The target is methylated-DNA--[protein]-cysteine S-methyltransferase.

Target sequence: MKKFREKVWALLTKIPAGKVTTYREIARKLGKPNSSRAVGNACNANPKAPRVPCHRVVKSSGEVGGYAMGVKNKIERLESEGIRIRHGKVVEFRGLIFRFK

Starting nanobody, numbered sequentially rather than by an antibody scheme: QVQLVESGGGLVQAGGSLRLSCAASGSTSSINLMGWYRQAPGKQRELVAAILRDGGTAYADSVKGRFTISRGNAKNTVYLQMNSLSVEDTAVYYCAAIVYLSGGDDDGGDFPVYWGQGTQVTVSS

Here is the predicted structure of the unmutated complex.
């Protein structure tokens, strides 16, 4: 039986470079729309970053949120993928959201 | 509130080994991941090794095959066995605990990290 965080990590691998998704969108895709905190916990426990790209998960407000290797590292990774960050938020966020099918 | 105490650092010759320990106390039931980070002078702090609540592990590429993270029987202590040390491993090594937040209706993405005081590892050539 696959654990909840392993299901989260599998979804992370589908987020393309240059896009972001949200903790809420992952929770929705897993059929557990009230589980955004648990998704965040799973992302925080991702020991395979950045290969499993939890840095591409941000808050629904567009705020970048936390990262196990520090928020500065998260911003640097997003910027290296062409995503602009200003004042801790994704610039043009609505155009960069990746949604799972 | 989690407190972390590191031990086991010191001076070692290149090719040698050290074993670091980190004991967690306080609200340890909320710990999601424990790990070791290191910071060499003039460098940013980087992940070395991590261990999850269920025993899953991860390592930085630079230490794979040489370092092993493990957890003690009480699960509040983690160890880092460091073999085949080189001068590039010289750094202050920090234990970290990443906790999950229960409750709340927020959007996710918050996670507190608790740090130890650090233990110096110096590898001489």
């Amino acid at each position: 039986m696959k654990k909840f965080r392993e299901k989260v990590w599998a979804l992370l691998t589908k987020i393309p470079a240059g896009k972001v998704t949200t903790y809420r969108e992952i929770a929705r895709k897993l059929g557990k729309p009230n589980s955004s905190r648990a998704v965040g916990n799973a992302c925080n426990a991702n020991p395979k970053a950045p290969r499993v790209p939890c840095h591409r998960v941000v808050k629904s407000s567009g705020e970048v949120g936390g990262y196990a290797m520090g928020v500065k590292n998260k911003i640097e990774r997003l910027e290296s993928e062409g995503i602009r960050i200003r004042h801790g938020k994704v610039v043009e966020f609505r155009g960069l959201i990746f949604r799972f099918k | 509130q989690v407190q972390l105490v590191e031990s086991g650092g010191g001076l070692v010759q290149a090719g040698g080994s050290l074993r670091l320990s980190c004991a967690a106390s306080g609200s340890t039931s909320s710990i999601n991941l424990m790990g070791w980070y290191r910071q060499a002078p003039g460098k940013q702090r980087e992940l070395v090794a991590a261990i999850l609540r269920d025993g899953g592990t991860a390592y930085a590429d630079s230490v794979k095959g040489r370092f092993t993270i493990s957890r003690g029987n009480a699960k509040n202590t983690v160890y880092l066995q460091m073999n085949s040390l080189s001068v590039e491993d010289t750094a202050v090594y920090y234990c970290a605990a990443i906790v999950y937040l229960s409750g709340g209706d927020d959007d996710g993405g918050d996670f507190p990290v608790y740090w130890g005081q650090g233990t110096q590892v110096t590898v001489s050539s």

Every structure and every shift in binding described here is a computational prediction, untested by experiment.

## Design 1: D110N

We begin in the binder's CDR3 with D110N, and the design ranks higher than the starting sequence. The aspartate forms a salt bridge with target K59, whereas the asparagine hydrogen-bonds to the same lysine. Nearby, binder D107 stops resting against target S60. It seems that a neutral polar partner is enough for K59. This design becomes our template, the best so far, on which the next substitution is made.

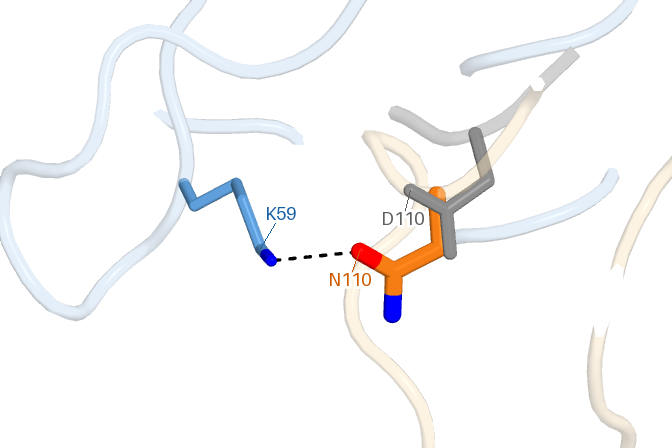
D110N beside target K59, with the old side chain in gray, the new one in orange and the target in blue. Here and below, any dashes link polar atoms that lie close in one sampled model; the text counts only contacts that most of the models share.

## Design 2: G108Q

G108Q, two residues away, is predicted to impair binding severely. The glycine only grazes target Y23, S36, R37 and G40. With glutamine, the model cannot place the binder reliably, so we have no trustworthy new contacts to explain the drop. We keep the glycine.

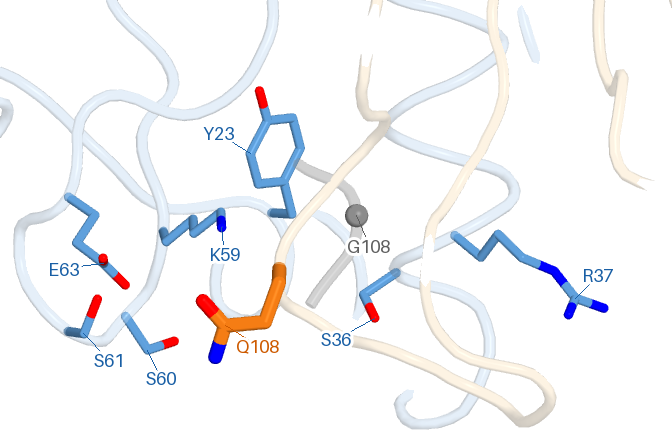
G108Q among target residues including Y23, S36, R37 and K59.

## Design 3: N32D

Moving to CDR1, the predicted effect of N32D is positive. The asparagine hardly meets target N41. The aspartate sits against it, hydrogen-bonds to it and adds a salt bridge with target R37. Binder R53 also ends up near R37, an unfavorable pairing of positive charges, but the new carboxylate probably more than compensates. D32 joins N110 in the template.

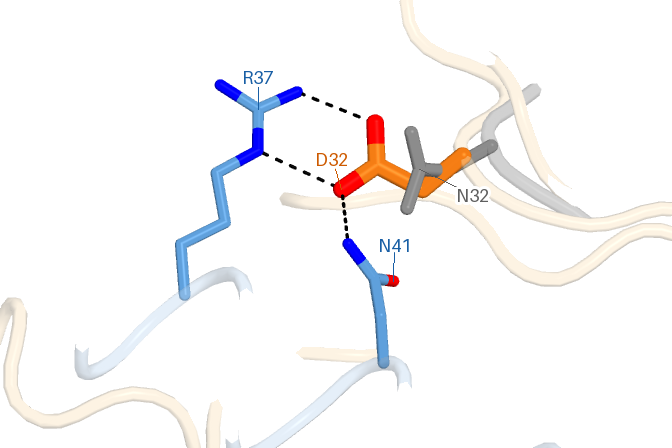
N32D with target R37 and N41.

## Design 4: L101P

Back in CDR3, L101P ranks lower than the template. The leucine has no consistent contact with the target, and the proline merely brushes target R37, so the contacts say little. Proline restricts the backbone and may bend the loop unfavorably. L101 stays.

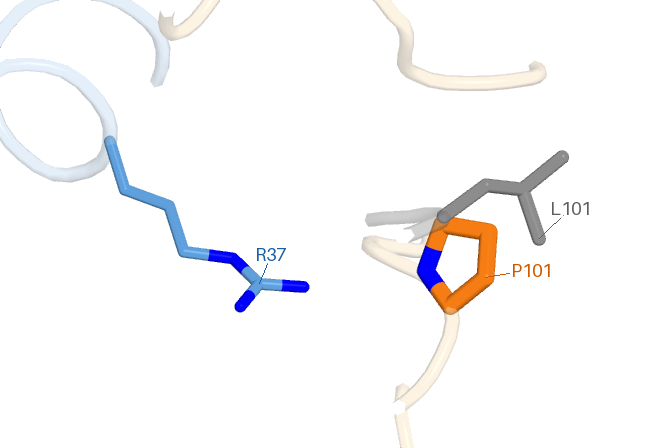
L101P near target R37.

## Design 5: G108Y

With G108Y in CDR3, the ranking is essentially unchanged. Where glycine only skims the surface, tyrosine lies against target Y23, S36 and K59. Elsewhere, binder T57 gains a backbone hydrogen bond to target R5, and binder F111 meets target R37. So a large ring can fit here, yet added contacts need not mean better predicted binding. The template keeps G108.

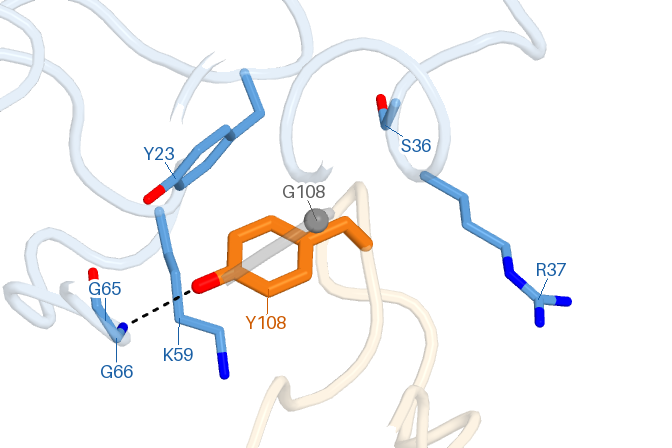
G108Y with surrounding target residues, including Y23, S36 and K59.

## Design 6: F111E

F111E, also in CDR3, makes the nanobody much less likely to bind, by the model. In the template, the phenyl ring rests on target G40 and N41, while the glutamate design has no dependable bound structure. Plausibly, a charged group that prefers water is a poor replacement for a ring that covers this surface. We discard the substitution.

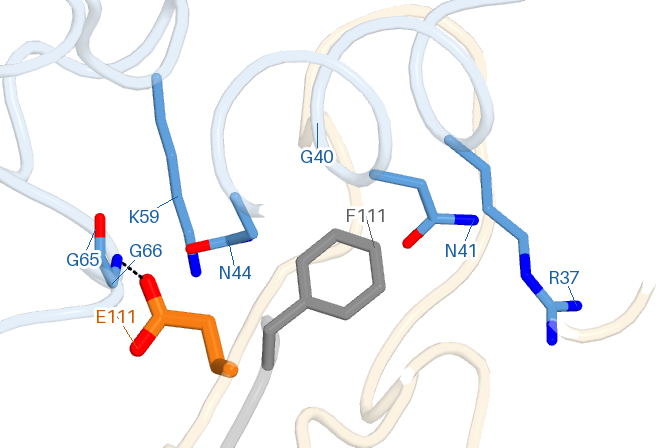
F111E amid target residues including G40, N41, N44 and G66.

## Design 7: F111Y

F111Y, at the same position, ranks lower. The ring trades its contacts with target G40 and N41 for N44 and G66, and the tyrosine hydrogen-bonds to target Y23. That bond may not repay the cost of taking a hydroxyl out of water and shifting the ring. Phenylalanine remains.

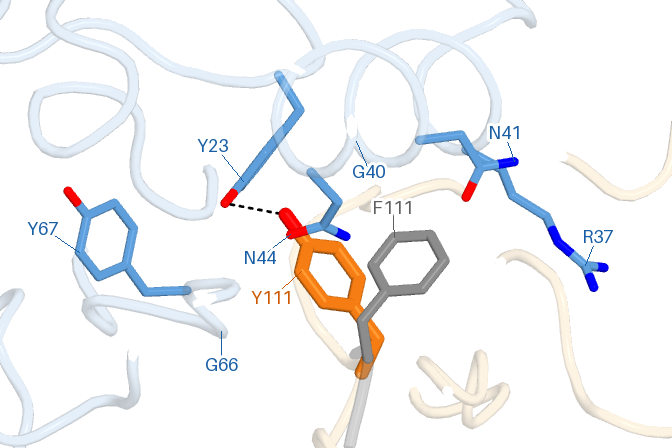
F111Y with target Y23, G40, N41, N44, G66 and their neighbors.

## Design 8: N110G

For N110G in CDR3, the predicted effect is strongly negative. The hydrogen bond to target K59 disappears, leaving only glancing contact with K59, G65 and G66. Both aspartate and asparagine offer that lysine a polar side chain. Glycine has none and may also loosen the loop, and either could explain the decline. We retain N110.

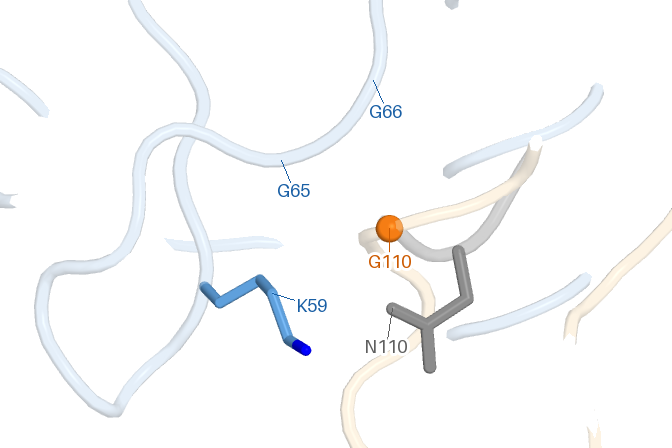
N110G next to target K59, G65 and G66.

## Design 9: G108K

The CDR3 substitution G108K ranks far lower. As with glutamine, the glycine's light contacts give way to a complex that the model cannot settle on. Repulsion from target R37 and K59 is conceivable, but charge would not explain the glutamine result. The template is unchanged.

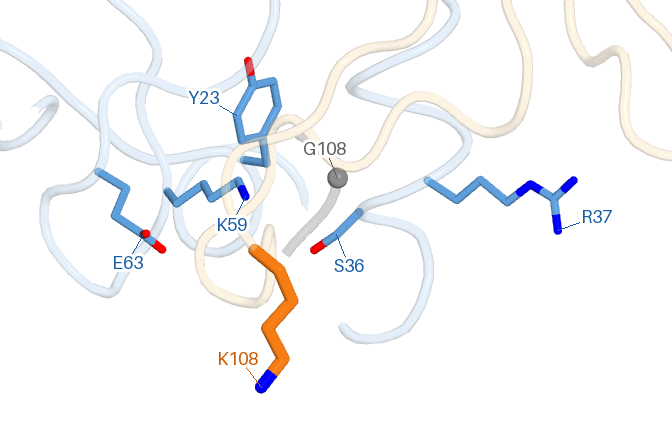
G108K laid onto the template's pose, with target Y23, S36, R37, K59 and E63.

## Design 10: G109Y

One step along CDR3, G109Y is predicted to impair binding. The glycine makes a backbone-to-backbone hydrogen bond with target G66. Tyrosine loses it, instead leaning on target Y23 and G40 and hydrogen-bonding to N44, while binder D107 also reaches Y23. The main-chain pairing appears to be worth more than these replacements, so G109 stays.

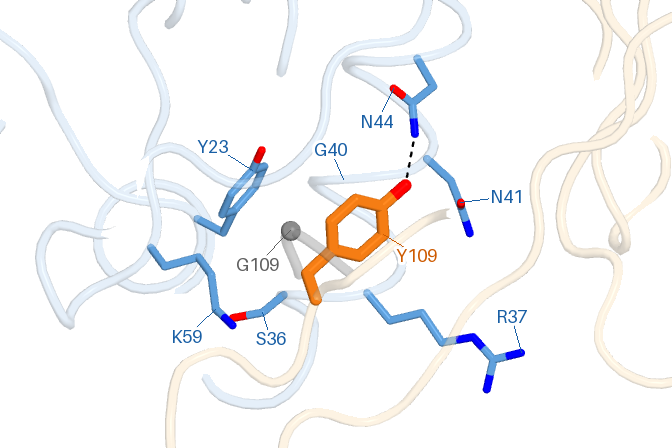
G109Y among target residues including Y23, G40 and N44.

## Design 11: L33H

With L33H in CDR1, the model finds binding much less likely. Leucine fits against target N44 and A45, and histidine keeps only A45. Binder L52 also loses its contact with target N41. A new salt bridge from binder D61 to target R51 does not make up for this, nor does the separation of binder R53 from target R37. A flat, polar ring probably suits this helical patch less well than an aliphatic side chain. We keep leucine.

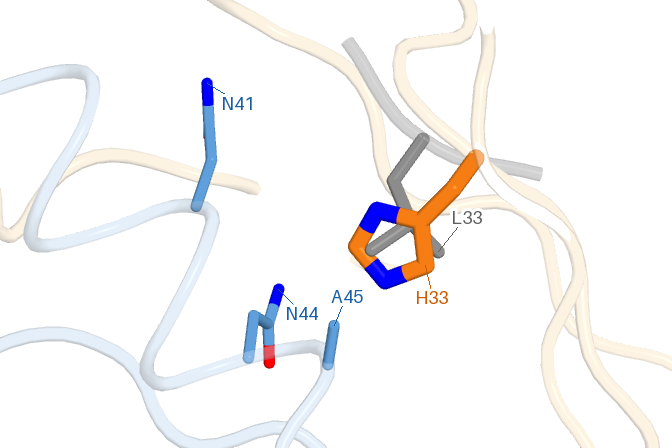
L33H facing target N41, N44 and A45.

## Design 12: P112Q

P112Q, late in CDR3, ranks far higher than the template. Neither proline nor glutamine makes a lasting contact with the target. The gains appear in CDR2, where binder A50 settles against target A45 and binder T57 forms a backbone hydrogen bond to target R5.

That bond also appears with G108Y, without benefit, so it is unlikely to be the whole explanation. Perhaps removing the proline frees the backbone and lets the nanobody seat better. The template now carries D32, N110 and Q112.

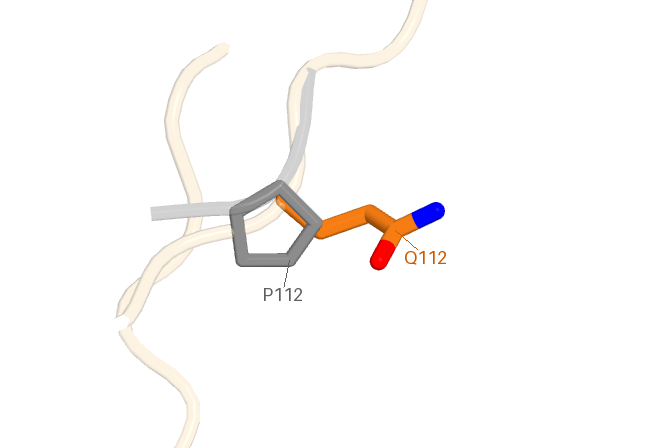
P112Q, with no target residue close enough to be drawn.

## Design 13: G108N

On this template, G108N in CDR3 has a large negative predicted effect. Asparagine presses on target R37, which glycine only grazes. Meanwhile, binder D105 loses its salt bridge with target R24, and binder A58 leaves target A45. This suggests that a side chain here can disturb contacts some distance away, although the contacts do not tell us why tyrosine is tolerated. G108 remains.

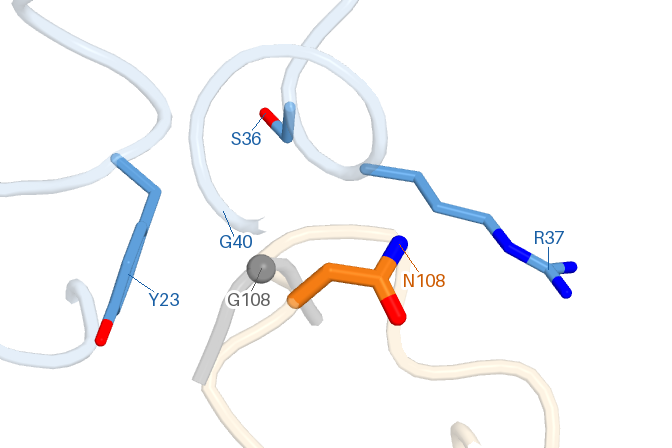
G108N with target Y23, S36, R37 and G40.

## Design 14: T57D

In CDR2, T57D ranks about level with the template. Both residues make the same backbone hydrogen bond to target R5, and the aspartate adds no salt bridge. Because the contact runs through the main chain, the side chain may matter little. We stay with threonine.

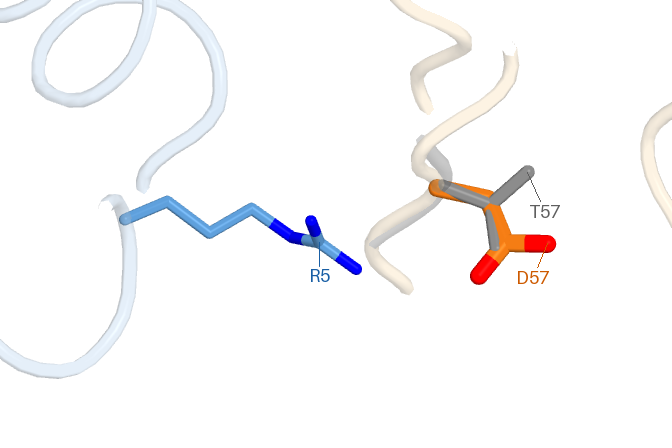
T57D beside target R5.

## Design 15: I98R

I98R, near the beginning of CDR3, is predicted to impair binding greatly. Isoleucine rests on target N44. Arginine spreads across G40, N41 and N44 and hydrogen-bonds to N41, and binder N110 regains a hydrogen bond to target K59 that the current template lacks.

However, binder Y100 loses its hydrogen bond to the N41 backbone, binder F111 comes off N44, and binder D61 loses its salt bridge with target K48. The long, charged side chain seems to make its contacts at the expense of existing ones. We keep I98.

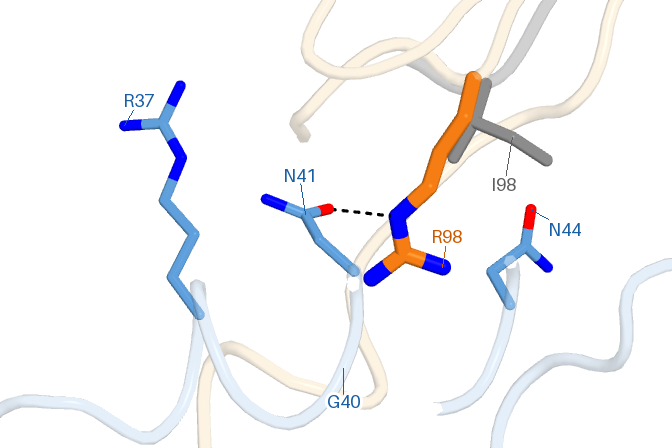
I98R against target R37, G40, N41 and N44.

## Design 16: F111L

The design with F111L in CDR3 ranks lower. In this template, phenylalanine spans target N44, G66 and Y67, whereas leucine reaches only G66. Binder Y100 gains contact with target N41 and a hydrogen bond to the G40 backbone, but binder L33 loses target N44 and binder A58 loses target A45. Hydrophobicity alone appears insufficient without the broad, flat ring, so F111 stays.

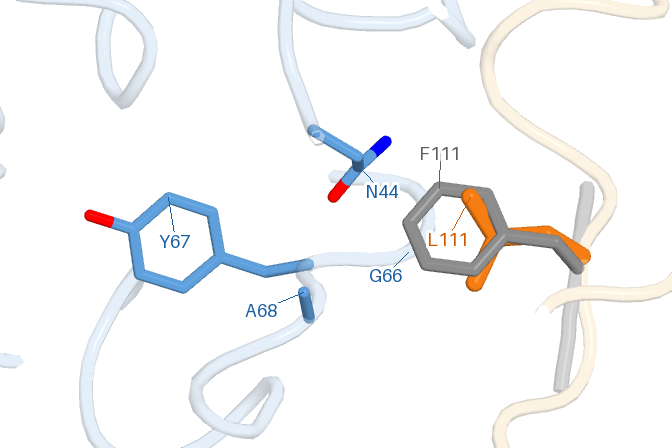
F111L with target N44, G66, Y67 and A68.

## What the predictions favor

The best design overall is design 12, which combines N32D, D110N and P112Q. It ranks far higher than the starting nanobody, and its interface is predicted with confidence.

Final sequence: QVQLVESGGGLVQAGGSLRLSCAASGSTSSIDLMGWYRQAPGKQRELVAAILRDGGTAYADSVKGRFTISRGNAKNTVYLQMNSLSVEDTAVYYCAAIVYLSGGDDDGGNFQVYWGQGTQVTVSS

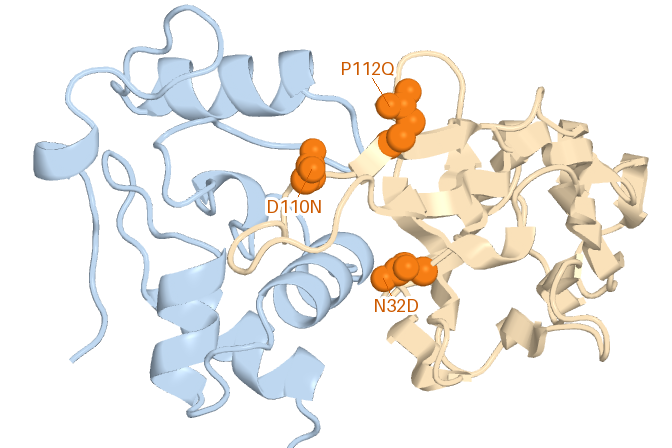
The whole final complex, with the target in pale blue, the binder in pale orange and the side chains of N32D, D110N and P112Q as orange spheres.

The predictions favor a binder that covers the target helix from R37 to A45 with mostly nonpolar side chains. Binder L33 and I98 supply aliphatic contacts around target N44 and A45, supported by binder L47, A50, L52, A58 and Y100. At binder position 111, phenylalanine links that helix to target G66 and Y67, and it is preferred over tyrosine, leucine and especially glutamate.

Around this core, acidic binder residues meet basic target residues: D32 with R37, D105 with R24 and D61 with K48, though only position 32 is probed directly. Opposite charge is not always best, since position 110 prefers asparagine to aspartate, even though its bond to target K59 does not persist in the final model.

The shape of CDR3 also seems to matter. The model favors glycine at 109 for backbone pairing with target G66, glycine or tyrosine at 108, and glutamine over proline at 112. It argues against proline at 101, glycine at 110, and glutamine, lysine or asparagine at 108. In the core, it argues against polar or charged replacements at 33, 98 and 111, even when they bring new hydrogen bonds.